# Substitutions in a nanobody directed at a thioredoxin domain-containing protein

The nanobody covers a surface of a thioredoxin domain-containing protein formed by loops and neighbouring helices, where aromatic and aliphatic side chains lie among lysines and glutamates.

Target sequence: MKWNATVIALFVTLVNYSQVKDDISIVQYSAEFLKEKEISLKSFKDYNTQVLYLSKDKKIFEKENIKYLPTVILYNDGNEILRIDGGIKLSLPENTNKQIQEEINLILRNRF

Starting nanobody: QVQLQESGGGLVQAGGSLRLSCAGSGRTFRNYVMAWFRQAPGKEREFVSSIIWIGGSTVYRDSVKGRFTIARDNAANAVYLQMNSLKPEDTAVYYCAALEIGAVDLYWGQGTQVTVSS

Predicted complex (target, then binder):
């Protein structure tokens, strides 16, 4: 069997997709040297979660206009709902996960 | 437009020491995080250490804590990595990197080879 160029190109495009924003998604934008500053996303294990790193995913950081690290963004069906960043101290607020959960609860309440 | 130049790499016996230097030009590092990364053949580039220029706060990869020390020199616009108690697994090309806070631009030097013989 021969693979035509169109099928190969579509497969390569799908394999290169590195960001998930479907449904409720929580994405942490970070750098390898900031791993100790990251928050745990384990409390959101029932949703889509991802950590992206500047050295590997620079184009996504530019597309999302990430200016401070770490940054955590909550998406609903591809739309940004909440953005929290570490500012010049490179440190997310202690209540970051509480704020995210409160917004998730609002999203879920409004699904009718 | 910051430009970075590493130096100080070489061949050293296990247990030995080396000091890497990274000189910066083009801009002062006032609003930068300076970092060292390394890459062994066939492996991904990995974080080693960083220093926030203002304030001097440092971070180290766990495997180098207590053996490596990052330091800055404001007058020379340079950052150093003192590497003590070197092990064969420290063998890699070491890269200096600069991250501008507020713009997420990451600048790389050309790399310097460190080889630790057993």
């Amino acid at each position: 069997m021969k693979w035509n160029a169109t099928v190969i190109a579509l497969f390569v495009t799908l394999v290169n997709y590195s960001q998930v924003k479907d449904d409720i998604s929580i994405v942490q934008y970070s750098a390898e040297f900031l791993k100790e500053k990251e928050i745990s996303l384990k409390s959101f294990k029932d949703y889509n979660t991802q950590v992206l790193y500047l050295s590997k995913d620079k184009k996504i950081f530019e597309k999302e206009n990430i200016k401070y690290l770490p940054t955590v963004i909550l998406y609903n069906d591809g739309n940004e709902i909440l953005r929290i960043d570490g500012g010049i101290k490179l440190s997310l607020p202690e209540n970051t996960n509480k704020q995210i959960q409160e917004e998730i609860n609002l999203i879920l309440r409004n699904r009718f | 437009q910051v430009q970075l130049q590493e130096s100080g790499g070489g061949l050293v016996q296990a247990g030995g020491s080396l000091r890497l230097s990274c000189a910066g030009s083009g801009r002062t590092f006032r609003n930068y995080v300076m970092a060292w990364f390394r890459q062994a053949p066939g492996k991904e580039r990995e974080f080693v250490s960083s220093i926030i220029w203002i304030g001097g706060s440092t971070v180290y990869r766990d495997s180098v804590k207590g053996r490596f020390t990052i330091a800055r020199d404001n007058a020379a616009n340079a950052v150093y990595l003192q590497m003590n108690s070197l092990k064969p697994e420290d063998t890699a090309v070491y890269y200096c990197a600069a991250l501008e806070i507020g713009a997420v631009d990451l600048y790389w030097g050309q790399g310097t080879q460190v080889t630790v013989s057993s």

Numbering runs sequentially along each chain and follows no antibody scheme. All structures and outcomes are computed, not measured.

Initially, binder Val33, Phe37, Phe47, Ser50 and Leu99 surround target Phe33, while CDR3 extends across target Leu54 and Ile66 to Leu69. Each step is compared with the parent, the best design up to that point.

## Step 1: V104T

If V104T is made, binding is predicted to be poorer. In CDR3, Val104 rests against target Leu54, Ile66, Lys67 and Leu69. Threonine exchanges a methyl for a hydroxyl and may weaken this nonpolar contact, but the variant cannot be placed reliably. The parent stays.

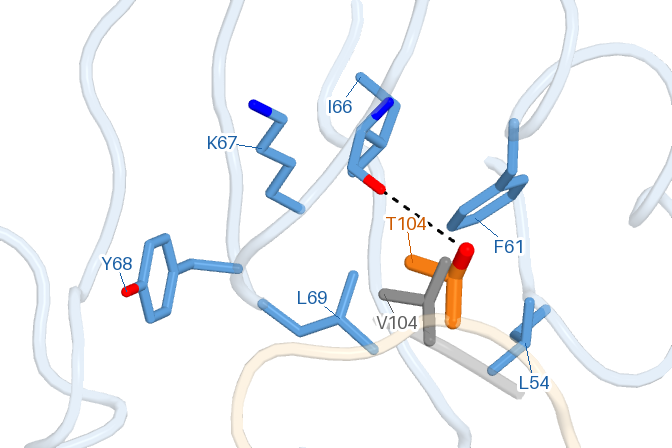
V104T beside target Leu54, Phe61 and Ile66 to Leu69, with the old side chain gray, the new one orange and target residues blue. Each close-up shows one of several predicted models, with close polar atoms joined by dashes; the discussion ignores those that don't recur across predictions.

## Step 2: S50F and G102R

S50F with G102R appears detrimental to predicted binding. Ser50 in CDR2 touches target Phe33, and Gly102 in CDR3 forms a backbone hydrogen bond with target Lys67. Both replacements add bulk, but without a dependable model neither can be blamed. Both are dropped.

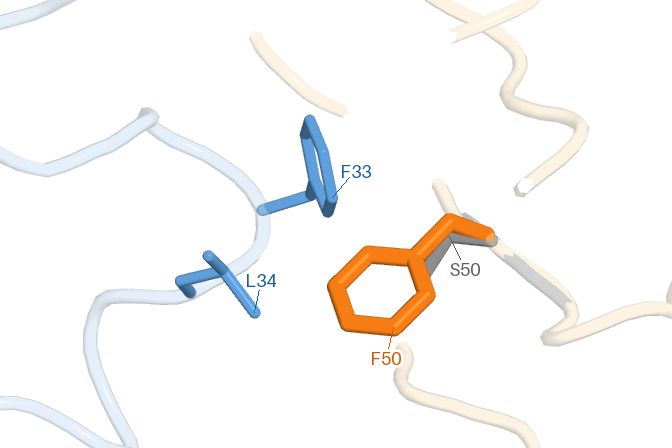
S50F laid onto the parent's pose, with target Phe33 and Leu34.

## Step 3: S50K, V59Q and V104T

For S50K, V59Q and V104T, the computed call is no appreciable difference. Lys50 retains target Phe33 and forms a salt bridge with target Glu36, which Gln59 in CDR2 meets more fully than valine did. Thr104 keeps target Leu54 and Ile66, trades Lys67 and Leu69 for Phe61, and makes a backbone hydrogen bond to Lys58. Framework Phe47 leaves target Glu32. Gains and losses may cancel, and the parent stays.

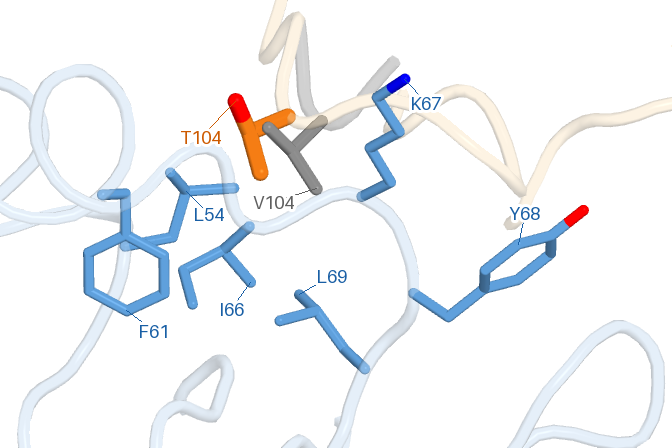
V104T with target Leu54, Phe61 and Ile66 to Leu69.

## Step 4: V33I, S50V and L106V

With V33I, S50V and L106V, binding is expected to be poorer. The first two enlarge side chains against target Phe33, in CDR1 and CDR2, while the third shortens a CDR3 contact with target Leu54 and Ser55. No reliable complex emerges to explain the loss, and the set is discarded.

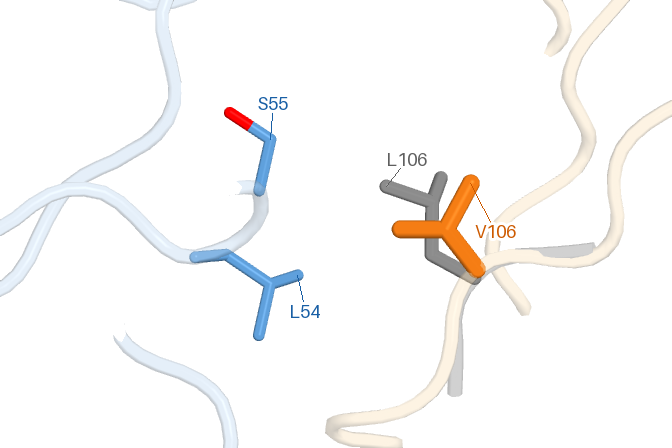
L106V laid onto the parent's pose, with target Leu54 and Ser55.

## Step 5: S50P and G102R

S50P with G102R appears unfavourable to modelled binding. Proline may distort the strand facing target Phe33, and arginine brings positive charge near target Lys67. The binding mode is too uncertain to test either idea, and neither substitution is kept.

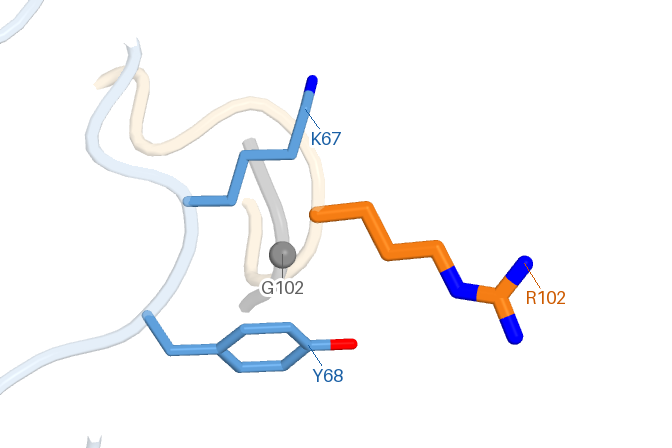
G102R laid onto the parent's pose, with target Lys67 and Tyr68.

## Step 6: V33I and G102A

For V33I and G102A, the predicted call is worse. Each adds only one carbon, beside target Phe33 and Lys67 respectively, yet the nanobody no longer docks convincingly. The cause is unresolved, and the parent stays.

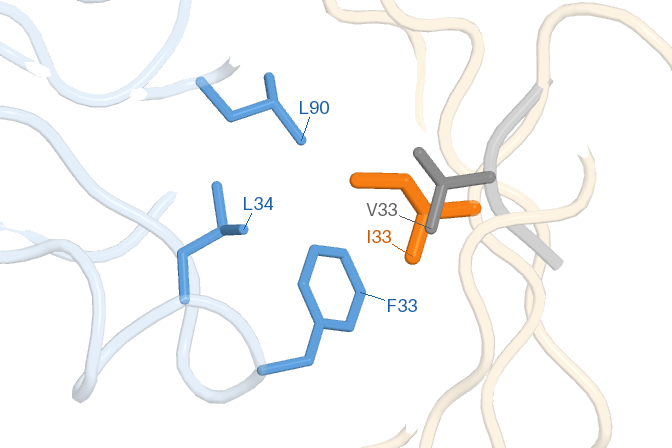
V33I with target Phe33, Leu34 and Leu90.

## Step 7: S50G, G102D and A103S

If S50G, G102D and A103S are made, predicted binding is poorer. Glycine removes the side chain touching target Phe33. Aspartate and serine add polarity near target Lys67, which Ala103 only grazes. No trustworthy structure shows their contacts, and all are dropped.

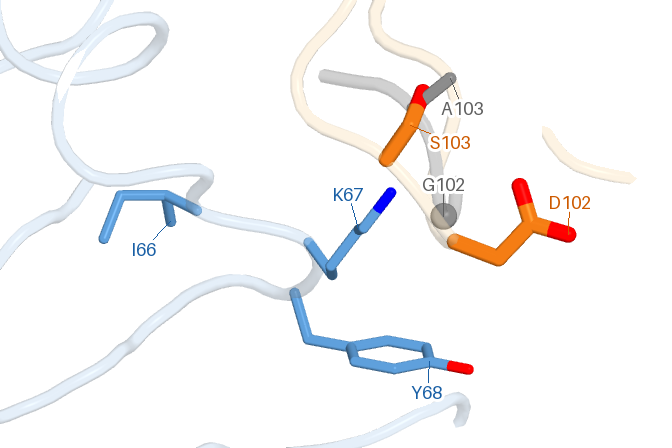
G102D and A103S with target Ile66, Lys67 and Tyr68.

## Step 8: S50Y, V59N and L99F

S50Y, V59N and L99F together appear beneficial to predicted binding. Tyr50 covers target Phe33 and Leu34 and hydrogen-bonds to Glu36, against which Asn59 also settles. Phe99 in CDR3 extends the leucine's contact with target Phe33 to Leu54 and Leu69. The nanobody shifts, binder Val33 gaining target Leu90 and binder Phe47 losing target Glu32. Fuller burial of the hydrophobic patch plausibly helps, though the credit cannot be divided. This becomes the parent.

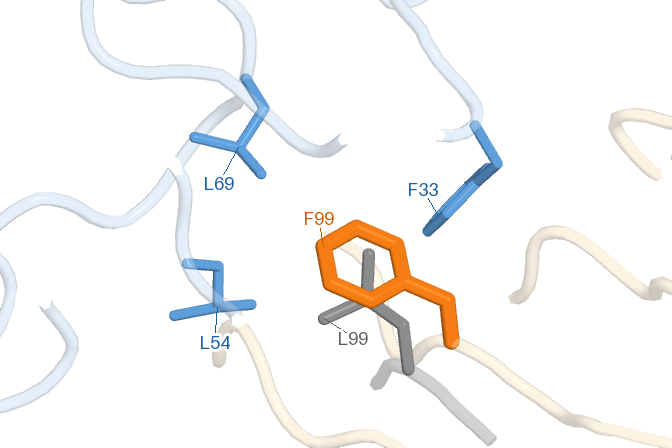
L99F with target Phe33, Leu54 and Leu69.

## Step 9: G102Q

For G102Q, the computed call is better. In place of glycine's backbone bond to target Lys67, glutamine lies against target Tyr68 and hydrogen-bonds to it, apparently outweighing the separation of binder Phe99 from target Leu54. Earlier replacements here had companions and a different parent, so they are not directly comparable. Gln102 is carried forward.

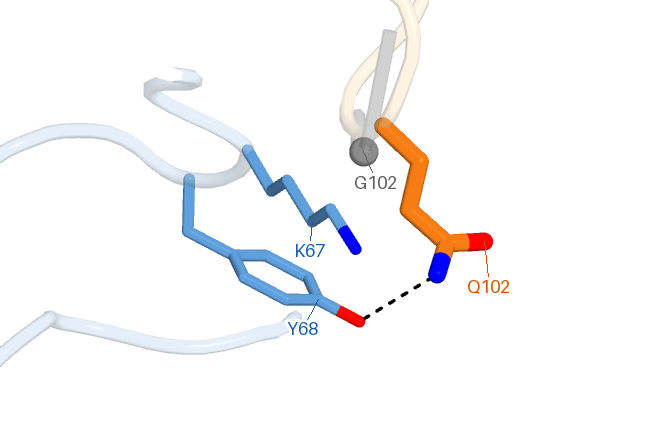
G102Q with target Lys67 and Tyr68.

## Step 10: G55E and V104N

With G55E and V104N, binding is expected to improve. Glu55 in CDR2 meets the oppositely charged target Lys89, where glycine had no lasting contact. Asn104 keeps valine's contacts with target Leu54 and Leu69, hydrogen-bonds to the main chain of Ile66 and Lys67, and makes a backbone bond to Lys58. Binder Val33 and Phe99 regain target Phe33 and Leu54, respectively. Both substitutions enter the parent.

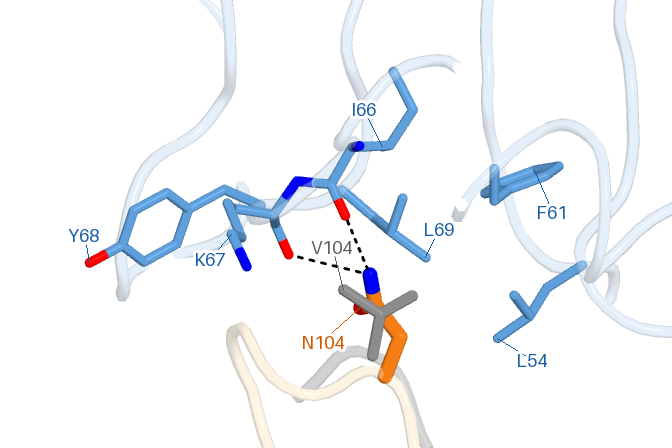
V104N with target Leu54, Phe61 and Ile66 to Leu69.

## Step 11: N31G and N104D

N31G with N104D appears strongly detrimental to predicted binding, and is rejected. Asn31 in CDR1 only brushes target Ile88, whereas Asn104 is closely engaged. Aspartate lacks the amide's hydrogen-bond donor, a plausible cause, but no credible complex is obtained and the glycine may contribute.

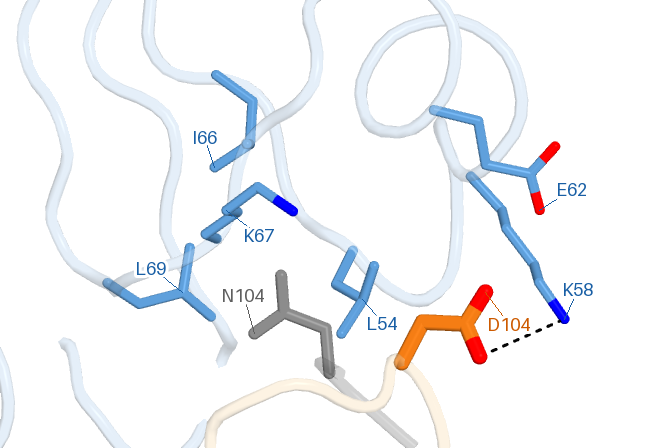
N104D with target Leu54, Lys58, Glu62, Ile66, Lys67 and Leu69.

## Step 12: D105E and L106F

For D105E and L106F in CDR3, the predicted call is better. Glu105 preserves the aspartate's salt bridge with target Lys58. Leu106 by now has no persistent partner, whereas phenylalanine reaches target Phe33. That aromatic contact may account for the gain, although it is not tested alone. Both are carried forward.

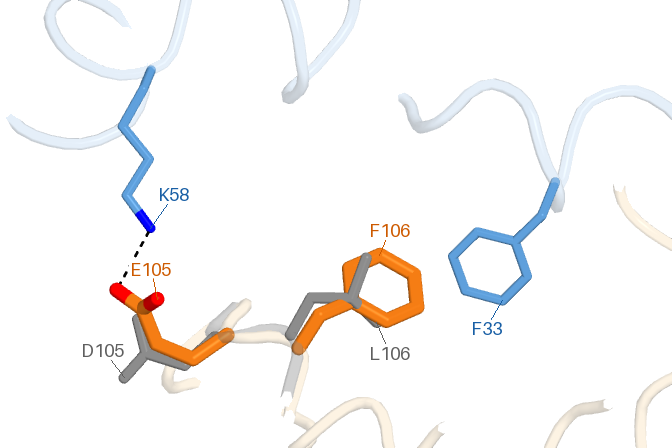
D105E and L106F with target Phe33 and Lys58.

## Step 13: N104R

If N104R is made, predicted binding is much poorer. Arginine still touches target Ile66, Lys67 and Leu69 and bonds to the Ile66 main chain, but loses Leu54 and the hydrogen bonds to Lys58 and Lys67. A long cation seems ill suited to this lysine-flanked site. Asn104 stays.

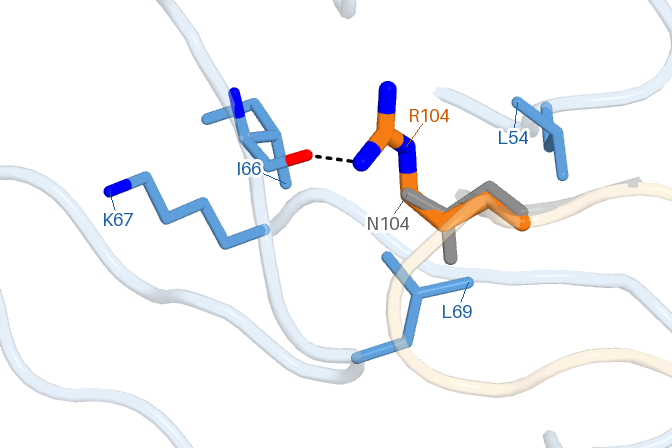
N104R with target Leu54, Ile66, Lys67 and Leu69.

## Step 14: F99M and A103Q

F99M with A103Q appears highly unfavourable to computed binding. Methionine holds target Phe33 but not Leu54 or Leu69, and Gln103, like alanine, only skims target Lys58. Binder Asn104 loses its bond to target Lys67. Removal of the ring is the likelier cause, though it is not isolated. The parent stays.

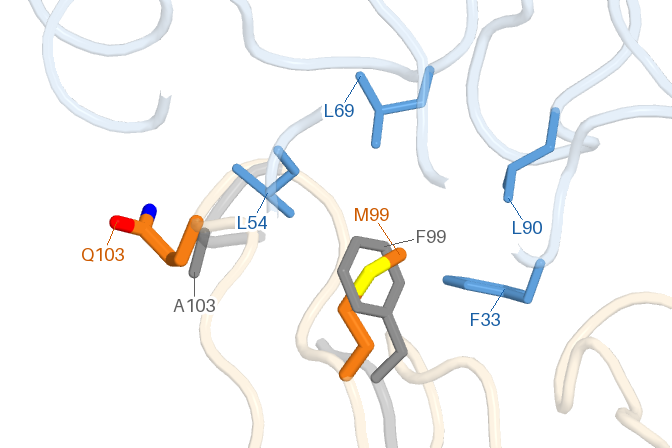
F99M and A103Q with target Phe33, Leu54, Leu69 and Leu90.

## Step 15: Y50V

For Y50V, the computed call is far worse. Valine scarcely reaches target Phe33 and gives up Leu34 and the hydrogen bond to Glu36, while binder Asn104 loses its backbone bond to target Lys58. Tyrosine's reach and polar tip probably both matter, and it is retained.

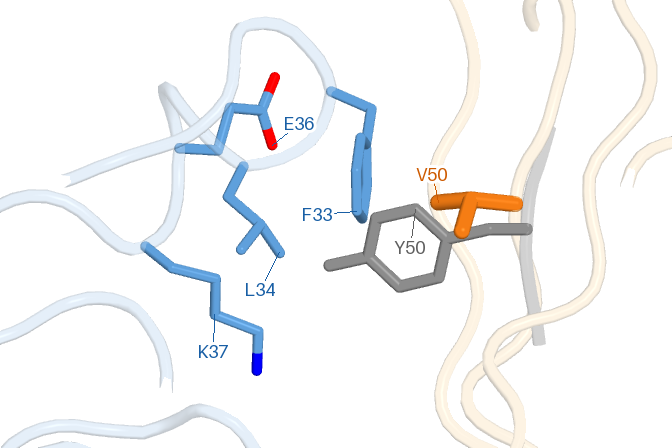
Y50V with target Phe33, Leu34, Glu36 and Lys37.

## Step 16: E55G

With the reversion E55G, binding is expected to be much poorer. Contact with target Lys89 disappears, and binder Gln102 and Asn104 both lose interactions with target Lys67. Tested alone here, the glutamate seems to steady the wider interface, and it stays.

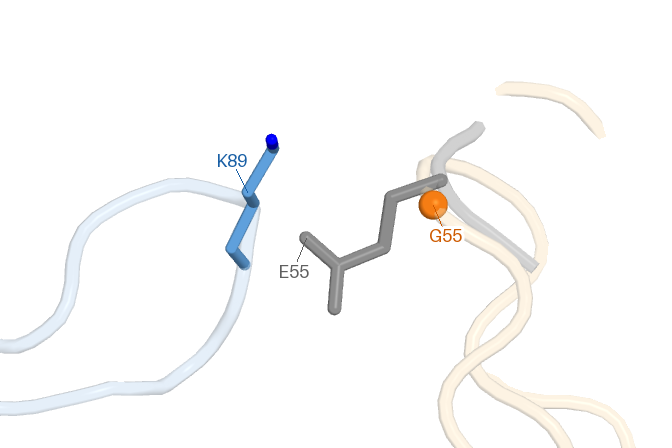
E55G with target Lys89.

## Step 17: N59V and F106L

N59V with F106L appears detrimental to predicted binding. Val59 still touches target Glu36, but binder Tyr50 no longer bonds to it. Leu106 falls away from target Phe33, and binder Gln102 from target Lys67. Either reversion could be responsible, and neither is adopted.

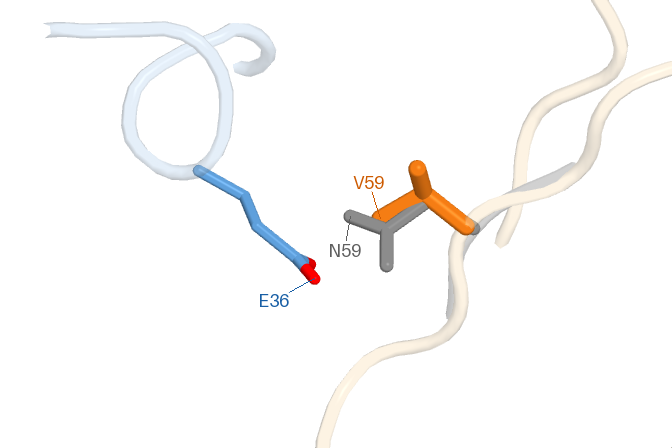
N59V with target Glu36.

## Step 18: F99W

For F99W, the predicted call is far worse. Tryptophan keeps target Phe33, Leu54 and Leu69, and binder Gln102 gains a backbone bond with target Lys67. However, binder Val33 leaves target Phe33, and binder Asn104 loses target Leu54 and its bond to Lys58. The larger ring may displace its neighbours, and Phe99 stays.

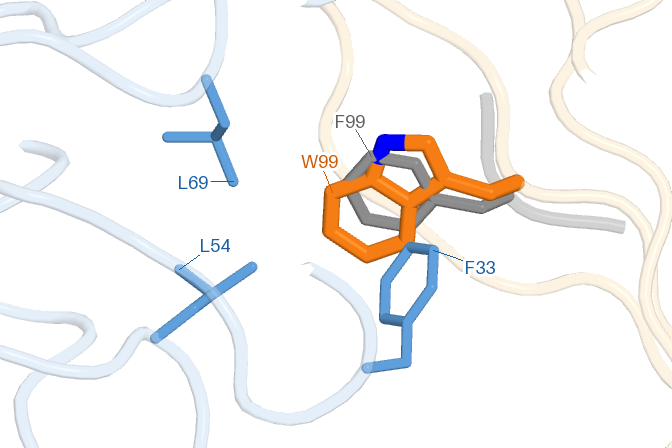
F99W with target Phe33, Leu54 and Leu69.

## The resulting design

The best design comes from step 12 and carries S50Y, G55E, V59N, L99F, G102Q, V104N, D105E and L106F. Its interface is modelled with confidence, and its predicted binding is far better than that of the starting nanobody.

Final nanobody: QVQLQESGGGLVQAGGSLRLSCAGSGRTFRNYVMAWFRQAPGKEREFVSYIIWIEGSTNYRDSVKGRFTIARDNAANAVYLQMNSLKPEDTAVYYCAAFEIQANEFYWGQGTQVTVSS

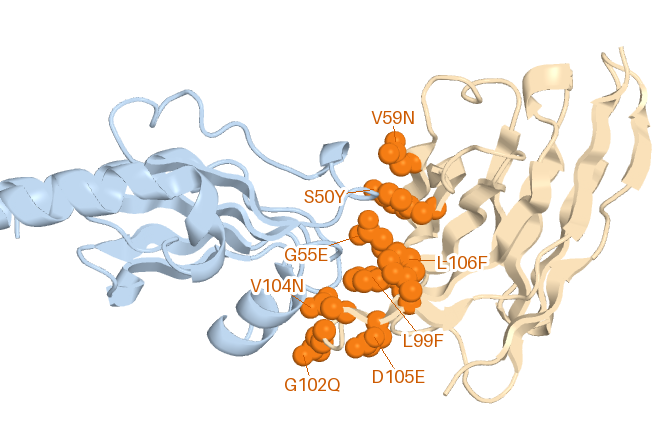
The final complex, with the target pale blue, the binder pale orange and side chains differing from the start as orange spheres.

## What the target asks of a binder

The predictions favour enclosing target Phe33 with binder Val33, Phe37, Phe47, Tyr50, Phe99 and Phe106. Position 50 suits a ring with a polar tip that reaches target Glu36, which binder Asn59 also meets. Position 99 suits phenylalanine, which spans to target Leu54 and Leu69. Binder Ile52, Ile54 and Ile101 cover target Ile88 and Leu90, although these positions are not varied.

Around this core, the models prefer neutral amides, with binder Gln102 against target Tyr68 and binder Asn104 against the main chain of target Ile66 and Lys67. They also favour acidic residues at binder positions 55 and 105, facing target Lys89 and Lys58.

They disfavour valine at binder position 50, glycine at 55, tryptophan at 99 and arginine at 104. Methionine at 99 and aspartate at 104 are also suspect, though each is tested only alongside another substitution.